Scientist: How does this nanobody sit on its target, a Gfo/Idh/MocA family protein from Alphaproteobacteria?

Target sequence: MTTWGLIGASTIAAEHMIGAFRSNGGQITSVLSADAERAERYAEAHGITRGMTSLEEMLADPGLDAVYISTTNEKHFAQAMAAIAAGKHVLCEKPLATTIGDA

Starting nanobody: QVQLVESGGGLVQTGGSLRLSCAASGRTFSISRIGWFRQAPGKEREFVSSINWSRGRTFYANSVKGRFTISRDNAKNTVYLQMNSLKAEDTAVYYCAALTKKYYFARLAEDYDYWGQGTQVTVSS

Predicted complex (target, then binder):
């Protein structure tokens, strides 16, 4: 069973990825948002074990296997690198601007 | 370091009420959340309710929603659990616990760093 953390309390994750991870036998134990209230409400609404604002605390969990990054700004690279350095698998949502330019 | 002391447990009849208190002392500025958990004999410790220390946002297990109310008195560093419409299924040792990590939502007992000694609640039919 793969244990996921969500970096970003995003609508895209709620509409598509939470369901997909759970359908494949995964579980989602944490969600990260810079806004504490958003992290709290999102975790409650989606049955996620923990809502938090610290990437360092999320990545320090030895039970965490993988992260899904759904932030839409320049933070993707730094967040992905931090997760890789912590030994976590990384799945990133592509930025819209990058997707449009590359398409 | 945080110290937690529960009080207010006892024996009540079905349909009755009790108010539990959790007095926090020590490094209370480091608390992000206070939770109540309960454990019946032979069962795992289960989440009951929690309150965010600074913002006061509350959460409840489905089994207690509408019957239990958690609150905080900021001046007293005390968290209360008002338990109404008590049922036999509510019989357990009740524990308060403090989370000092910056989790703004957490339901698992293993996430909580400091624990009280527990107070017995017994609901007789």
């Amino acid at each position: 069973m793969t244990t996921w953390g969500l970096i970003g309390a995003s609508t895209i994750a709620a509409e598509h990825m939470i369901g997909a991870f759970r359908s494949n036998g995964g579980q989602i134990t944490s969600v990260l948002s810079a806004d504490a209230e958003r992290a709290e409400r999102y975790a409650e609404a989606h049955g996620i074990t923990r809502g938090m604002t610290s990437l360092e605390e999320m990545l320090a969990d030895p039970g965490l296997d993988a992260v899904y990054i759904s932030t839409t700004n320049e933070k993707h690279f730094a967040q992905a690198m931090a997760a890789i350095a912590a030994g976590k698998h990384v799945l990133c949502e592509k930025p819209l601007a990058t997707t449009i330019g590359d398409a | 370091q945080v110290q937690l002391v529960e009080s207010g447990g006892g024996l009540v009849q079905t349909g009755g009420s009790l108010r539990l208190s959790c007095a926090a002392s020590g490094r209370t500025f480091s608390i992000s959340r206070i939770g109540w958990f309960r454990q019946a004999p032979g069962k795992e410790r289960e989440f009951v309710s929690s309150i965010n220390w600074s913002r006061g946002r509350t959460f409840y297990a489905n089994s207690v929603k509408g019957r239990f109310t958690i609150s905080r008195d900021n001046a007293k560093n005390t968290v209360y659990l008002q338990m109404n419409s008590l049922k036999a299924e509510d019989t357990a040792v009740y524990y308060c616990a403090a989370l000092t990590k910056k989790y703004y939502f957490a339901r698992l007992a293993e996430d909580y760093d400091y624990w009280g000694q527990g107070t017995q609640v017994t609901v007789s039919s």

Colleague: All structures and binding outcomes here are computed, not measured. Numbering is sequential, without an antibody scheme. Binder Arg33 in CDR1 and Asn52, Arg55, Arg57 and Phe59 in CDR2 face an acidic target helix bearing Glu37, Glu40 and Glu44. CDR3 lies along the target's Thr49 to Thr53, with binder Tyr104 and Phe105 making backbone hydrogen bonds to target Gly51. Each step mutates the best nanobody so far, the template.

Scientist: Leu108 in CDR3 rests on target Thr49. True or false: Leu108Pro would boost affinity.

Colleague: False; predicted affinity falls sharply. No reliable pose emerges, perhaps because proline restricts the loop's backbone.

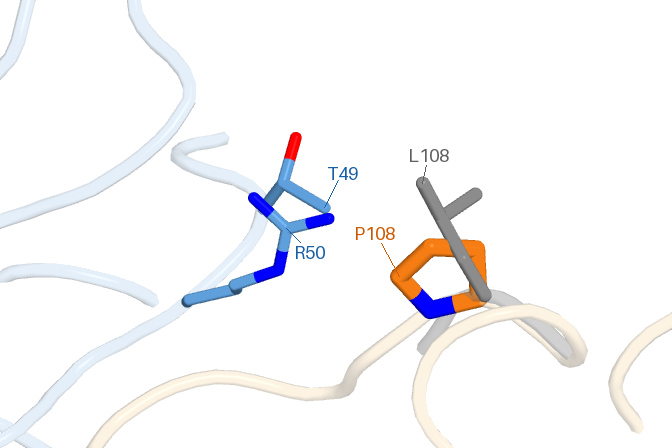
Leu108Pro overlaid on the earlier pose near Thr49 and Arg50, with old side chains gray, new ones orange and target residues blue. Dashes in these pictures mark polar contacts in a single prediction; the text goes by what most predictions agree on, which may be fewer bonds.

Scientist: Tyr103 lies on target Arg50 and Met52, and Phe105 on Glu40, Ala43 and Glu44. Categorise Tyr103Ile + Phe105Ile: enhancing, reducing or neutral?

Colleague: Affinity-reducing, as modelled. The binding mode becomes uncertain. Branched isoleucines probably replace flat rings poorly, though either could be responsible.

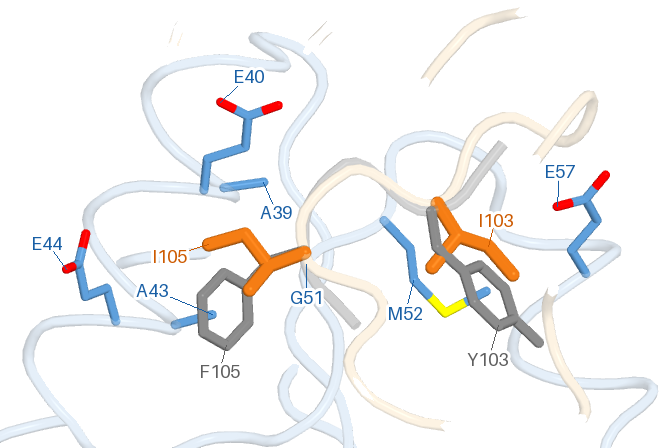
Tyr103Ile + Phe105Ile near target Glu40, Glu44 and Met52.

Scientist: Tyr104 covers target Ala36, Glu40, Met52 and Thr53, beside Phe105 on the helix. I wonder whether Tyr104Leu + Phe105Tyr makes a weaker binder.

Colleague: Yes, it is predicted to be weaker, without a dependable pose. Losing the ring at 104 may cost packing, but the mutations aren't separated.

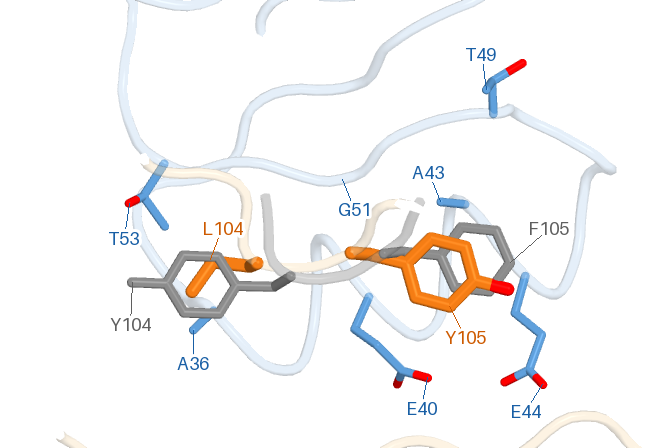
Tyr104Leu + Phe105Tyr near target Ala36, Glu40 and Thr53.

Scientist: Should Leu108Arg, at the contact with target Thr49, be avoided?

Colleague: Yes, computed binding drops. The placement is unresolved, but an added positive charge could be unwelcome near target Arg50.

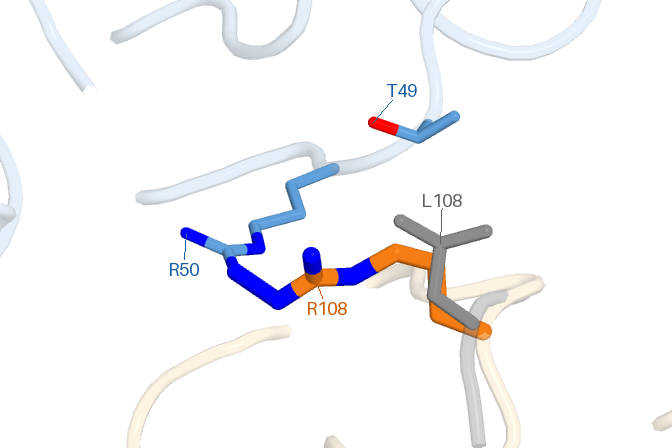
Leu108Arg beside target Thr49 and Arg50.

Scientist: Phe59 in CDR2 leans on target Glu40 and Glu44. How would Phe59Tyr change the interaction?

Colleague: It is expected to strengthen it, and this becomes the template. The ring keeps both contacts and gains a hydrogen bond to Glu40. That plausibly explains the gain, even though binder Arg57 loses its salt bridge to the same glutamate.

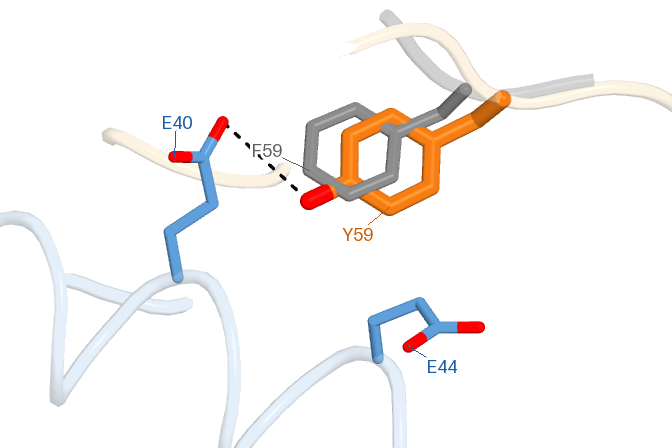
Phe59Tyr beside target Glu40 and Glu44.

Scientist: In CDR3, Thr100 has no lasting target contact, while Phe105 now touches Thr49 as well as the helix. Can I order Thr100Asp + Phe105Tyr without worrying about losing binding?

Colleague: Predicted binding improves, so both enter the template. Asp100 makes no lasting contact either. Tyr105 keeps the helix packing and the backbone bond to target Gly51 but leaves Thr49, and binder Arg57 loses a salt bridge with target Glu44. These contacts don't explain the gain, and neither mutation can be credited alone.

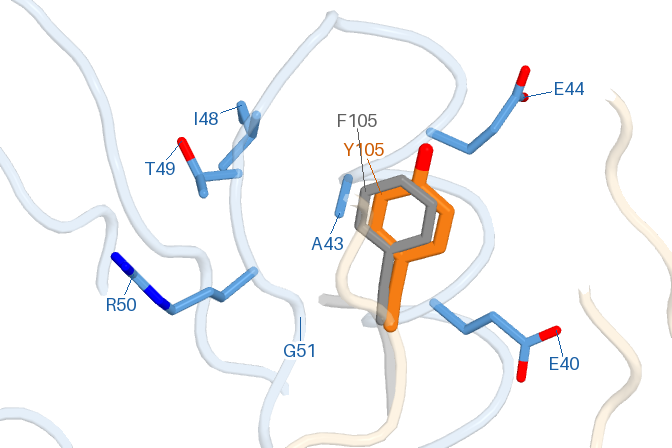
Phe105Tyr near target Glu40, Ala43, Glu44 and Gly51.

Scientist: Tyr59 hydrogen-bonds to target Glu40 and packs on it and Glu44; Leu108 still meets Thr49. True or false: Tyr59Phe + Leu108Asn would raise affinity.

Colleague: True, computed affinity rises, and both are carried forward. Phe59 retains only Glu44, and Asn108 just grazes Thr49. However, binder Arg57 regains its Glu40 salt bridge, and binder Arg107 gains hydrogen bonds to the backbone of target Gly47 and Thr49. The loop may sit better without leucine, though the reversion accompanies that change.

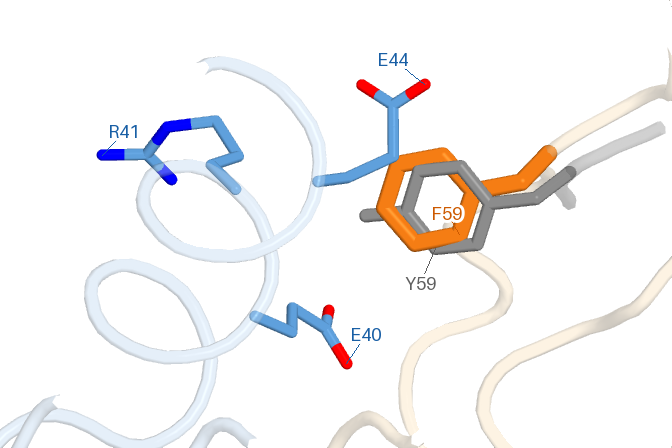
Tyr59Phe beside target Glu40, Arg41 and Glu44.

Scientist: Tyr105 covers the target helix, and Arg107 holds Gly47 and Thr49. Which category fits Tyr105Arg + Arg107Ile?

Colleague: Strongly affinity-reducing, by prediction, with no trustworthy pose. The pair removes both a packing ring and a side chain able to donate hydrogen bonds, and either loss could matter.

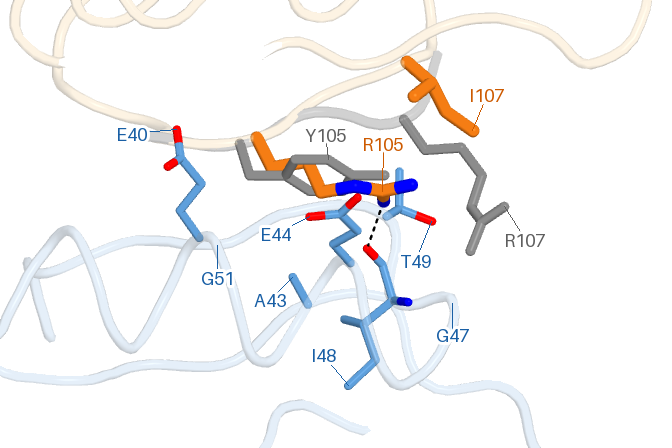
Tyr105Arg + Arg107Ile near target Glu44, Gly47 and Thr49.

Scientist: Could you tell me whether Tyr105Ile alone, replacing the ring on target Glu40, Ala43 and Glu44, weakens the binder?

Colleague: Yes, it is much weaker as modelled, and finds no clear placement. Hydrophobicity alone seems insufficient; a broad ring probably suits the small Ala43 and the glutamate stems around it.

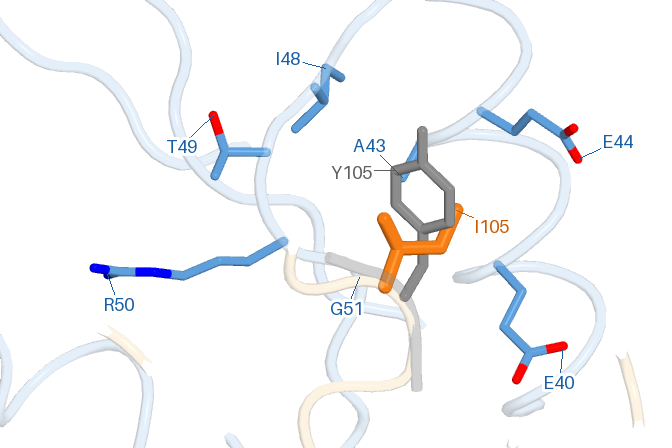
Tyr105Ile near target Glu40, Ala43 and Glu44.

Scientist: With Tyr105 on the helix and Asn108 brushing target Thr49, should I avoid Tyr105Phe + Asn108Pro?

Colleague: Yes, expected binding drops steeply, and the pose is uncertain. Proline is the likelier cause, since it was also very costly alone at 108.

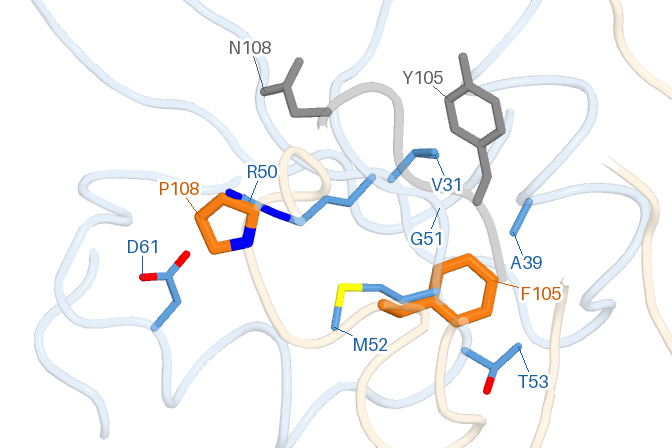
Tyr105Phe + Asn108Pro overlaid on the earlier pose near target Arg50, Gly51 and Met52.

Scientist: Phe59 touches target Glu44, and Asp111 in CDR3 forms a salt bridge with target Arg50. What would Phe59Asn + Asp111Tyr do to the interaction?

Colleague: Weaken it greatly, according to the prediction. No convincing complex forms. A ring and a charge pair go together, so their shares are unknown.

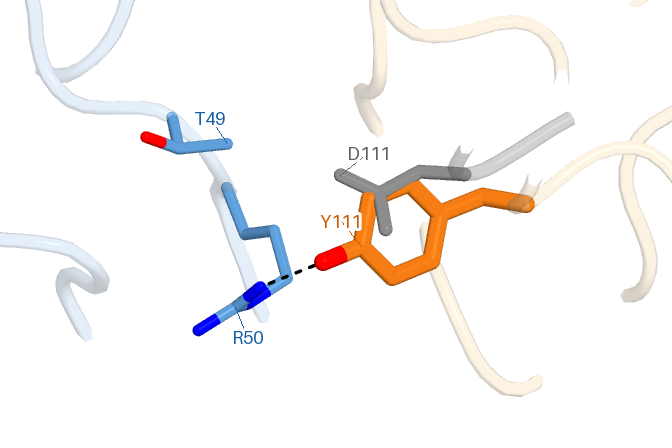
Asp111Tyr beside target Thr49 and Arg50.

Scientist: Arg33 pairs with target Glu40, and Phe59 rests on Glu44. Is Arg33Lys + Phe59Asn safe to order?

Colleague: No, predicted binding drops heavily. Yet Lys33 keeps the salt bridge, Asn59 touches and hydrogen-bonds to Glu44, and binder Arg57 gains a bridge there. The contacts don't account for the loss; the ring's area or arginine's broader hydrogen bonding may be missed.

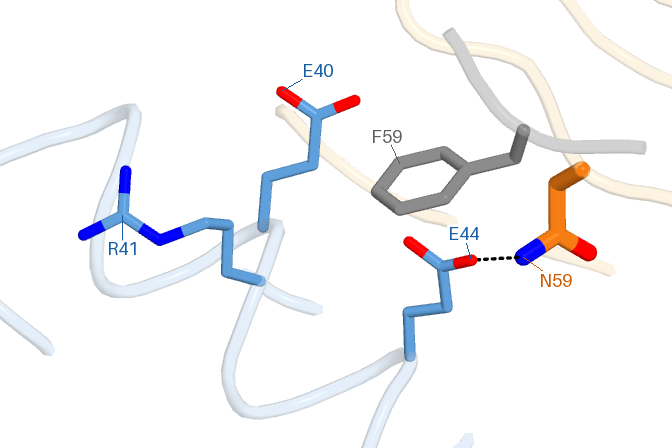
Phe59Asn beside target Glu40, Arg41 and Glu44.

Scientist: Tyr103 lies against target Arg50 and Met52, and Tyr105 against the helix. True or false: Tyr103Arg + Tyr105Phe would boost affinity.

Colleague: False; modelled affinity falls a long way. Both keep their contacts, and Arg103 even adds a salt bridge to target Glu57. Binder Arg107 shifts from the backbone of target Gly47 to that of Ala43 and Glu44. That shift, or placing a positive charge against Arg50, may outweigh the new bridge.

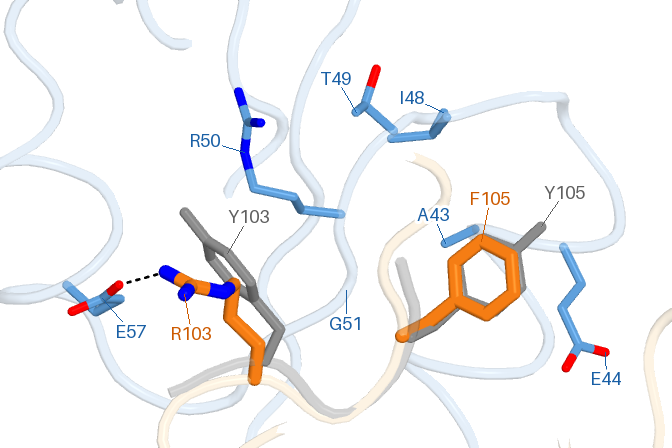
Tyr103Arg + Tyr105Phe near target Glu44, Arg50 and Glu57.

Scientist: How would you classify Tyr103Asp, at that same contact with target Arg50 and Met52?

Colleague: Markedly affinity-reducing in the prediction, with no settled pose. Although its charge complements Arg50, aspartate is probably too short and polar to cover Met52 as the ring does.

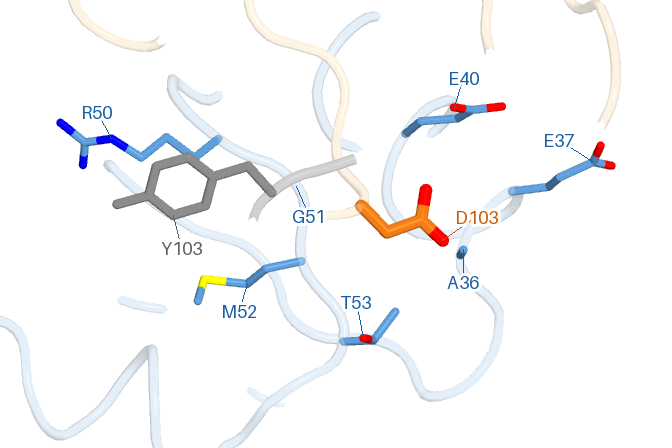
Tyr103Asp overlaid on the earlier pose near target Arg50, Gly51 and Met52.

Scientist: Tyr105 packs on the helix, and Asn108 hardly reaches target Thr49. I wonder whether Tyr105Phe + Asn108Glu binds more weakly.

Colleague: Yes, it is computed to be weaker. Phe105 keeps its contacts and Glu108 packs on Thr49, but binder Arg107 loses its bond to target Gly47. Binder Arg57 trades target Glu40 for Glu44 and leaves the like-charged Arg41. Contact at 108 may matter less than its neighbour's hydrogen bonds, though the missing hydroxyl could contribute.

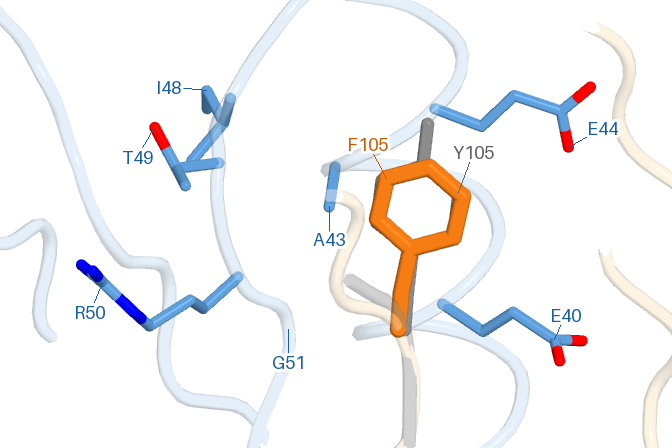
Tyr105Phe near target Glu40, Ala43, Glu44 and Gly51.

Scientist: Binder Arg57 forms a salt bridge with target Glu40 but also lies against the positive Arg41. Should Arg57Tyr be avoided?

Colleague: Not necessarily; it is predicted to be about neutral, and the template stays. Tyr57 packs on both residues. Losing an attraction and a repulsion together may roughly cancel.

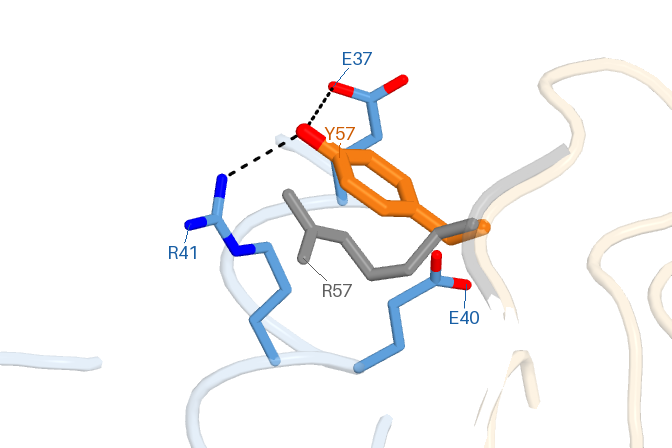
Arg57Tyr beside target Glu37, Glu40 and Arg41.

Scientist: Arg107 bonds to target Gly47 and Thr49, and Asp111 pairs with Arg50. How would Arg107Thr + Asp111Tyr affect the interaction?

Colleague: It is expected to weaken it severely, leaving no credible pose. Threonine lacks arginine's reach and tyrosine lacks aspartate's charge, so either could loosen this end of CDR3.

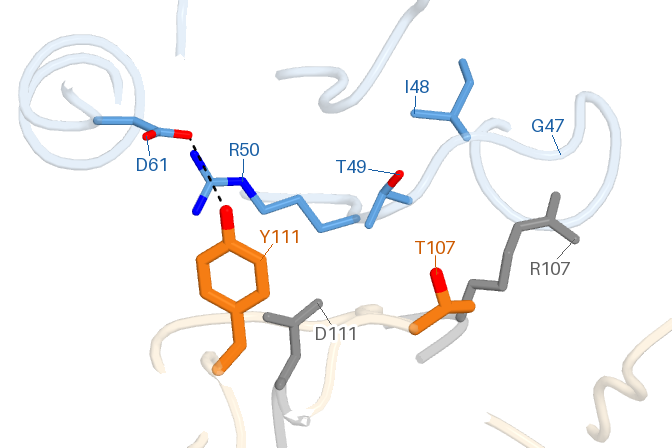
Arg107Thr + Asp111Tyr near target Gly47, Thr49 and Arg50.

Scientist: Which design comes out best overall?

Colleague: The one carrying Thr100Asp + Phe105Tyr + Leu108Asn, with Phe59 restored. It is predicted to bind far better than the start, with a confidently modelled interface.

Final sequence: QVQLVESGGGLVQTGGSLRLSCAASGRTFSISRIGWFRQAPGKEREFVSSINWSRGRTFYANSVKGRFTISRDNAKNTVYLQMNSLKAEDTAVYYCAALDKKYYYARNAEDYDYWGQGTQVTVSS

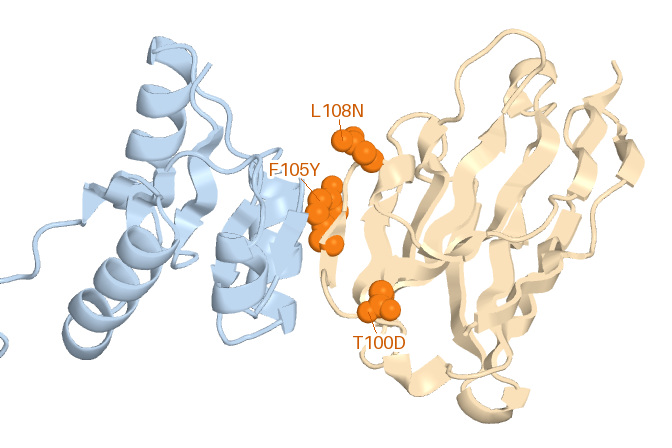
The final complex, with the target pale blue, the binder pale orange and side chains that differ from the start as orange spheres.

Scientist: So what does this target want from a binder?

Colleague: The predictions favor aromatic rings in CDR3: Tyr103 over target Arg50 and Met52, Tyr104 by Ala36 and Thr53, and Tyr105 on the helix, with the latter two bonding to Gly51 through their backbones. They also favor keeping binder Arg107 at target Gly47 and Thr49, and Asp111 opposite Arg50, although those two, like Tyr104, change only in pairs.

Facing the acidic helix, the best design keeps binder Arg33, Asn52 and Arg55 as polar partners and a ring at 59, while 57 accepts arginine or tyrosine. At 108 it has a small, neutral asparagine. The predictions argue against proline or charge at 108, non-aromatic residues at 103 or 105, and assuming that an extra salt bridge means tighter binding.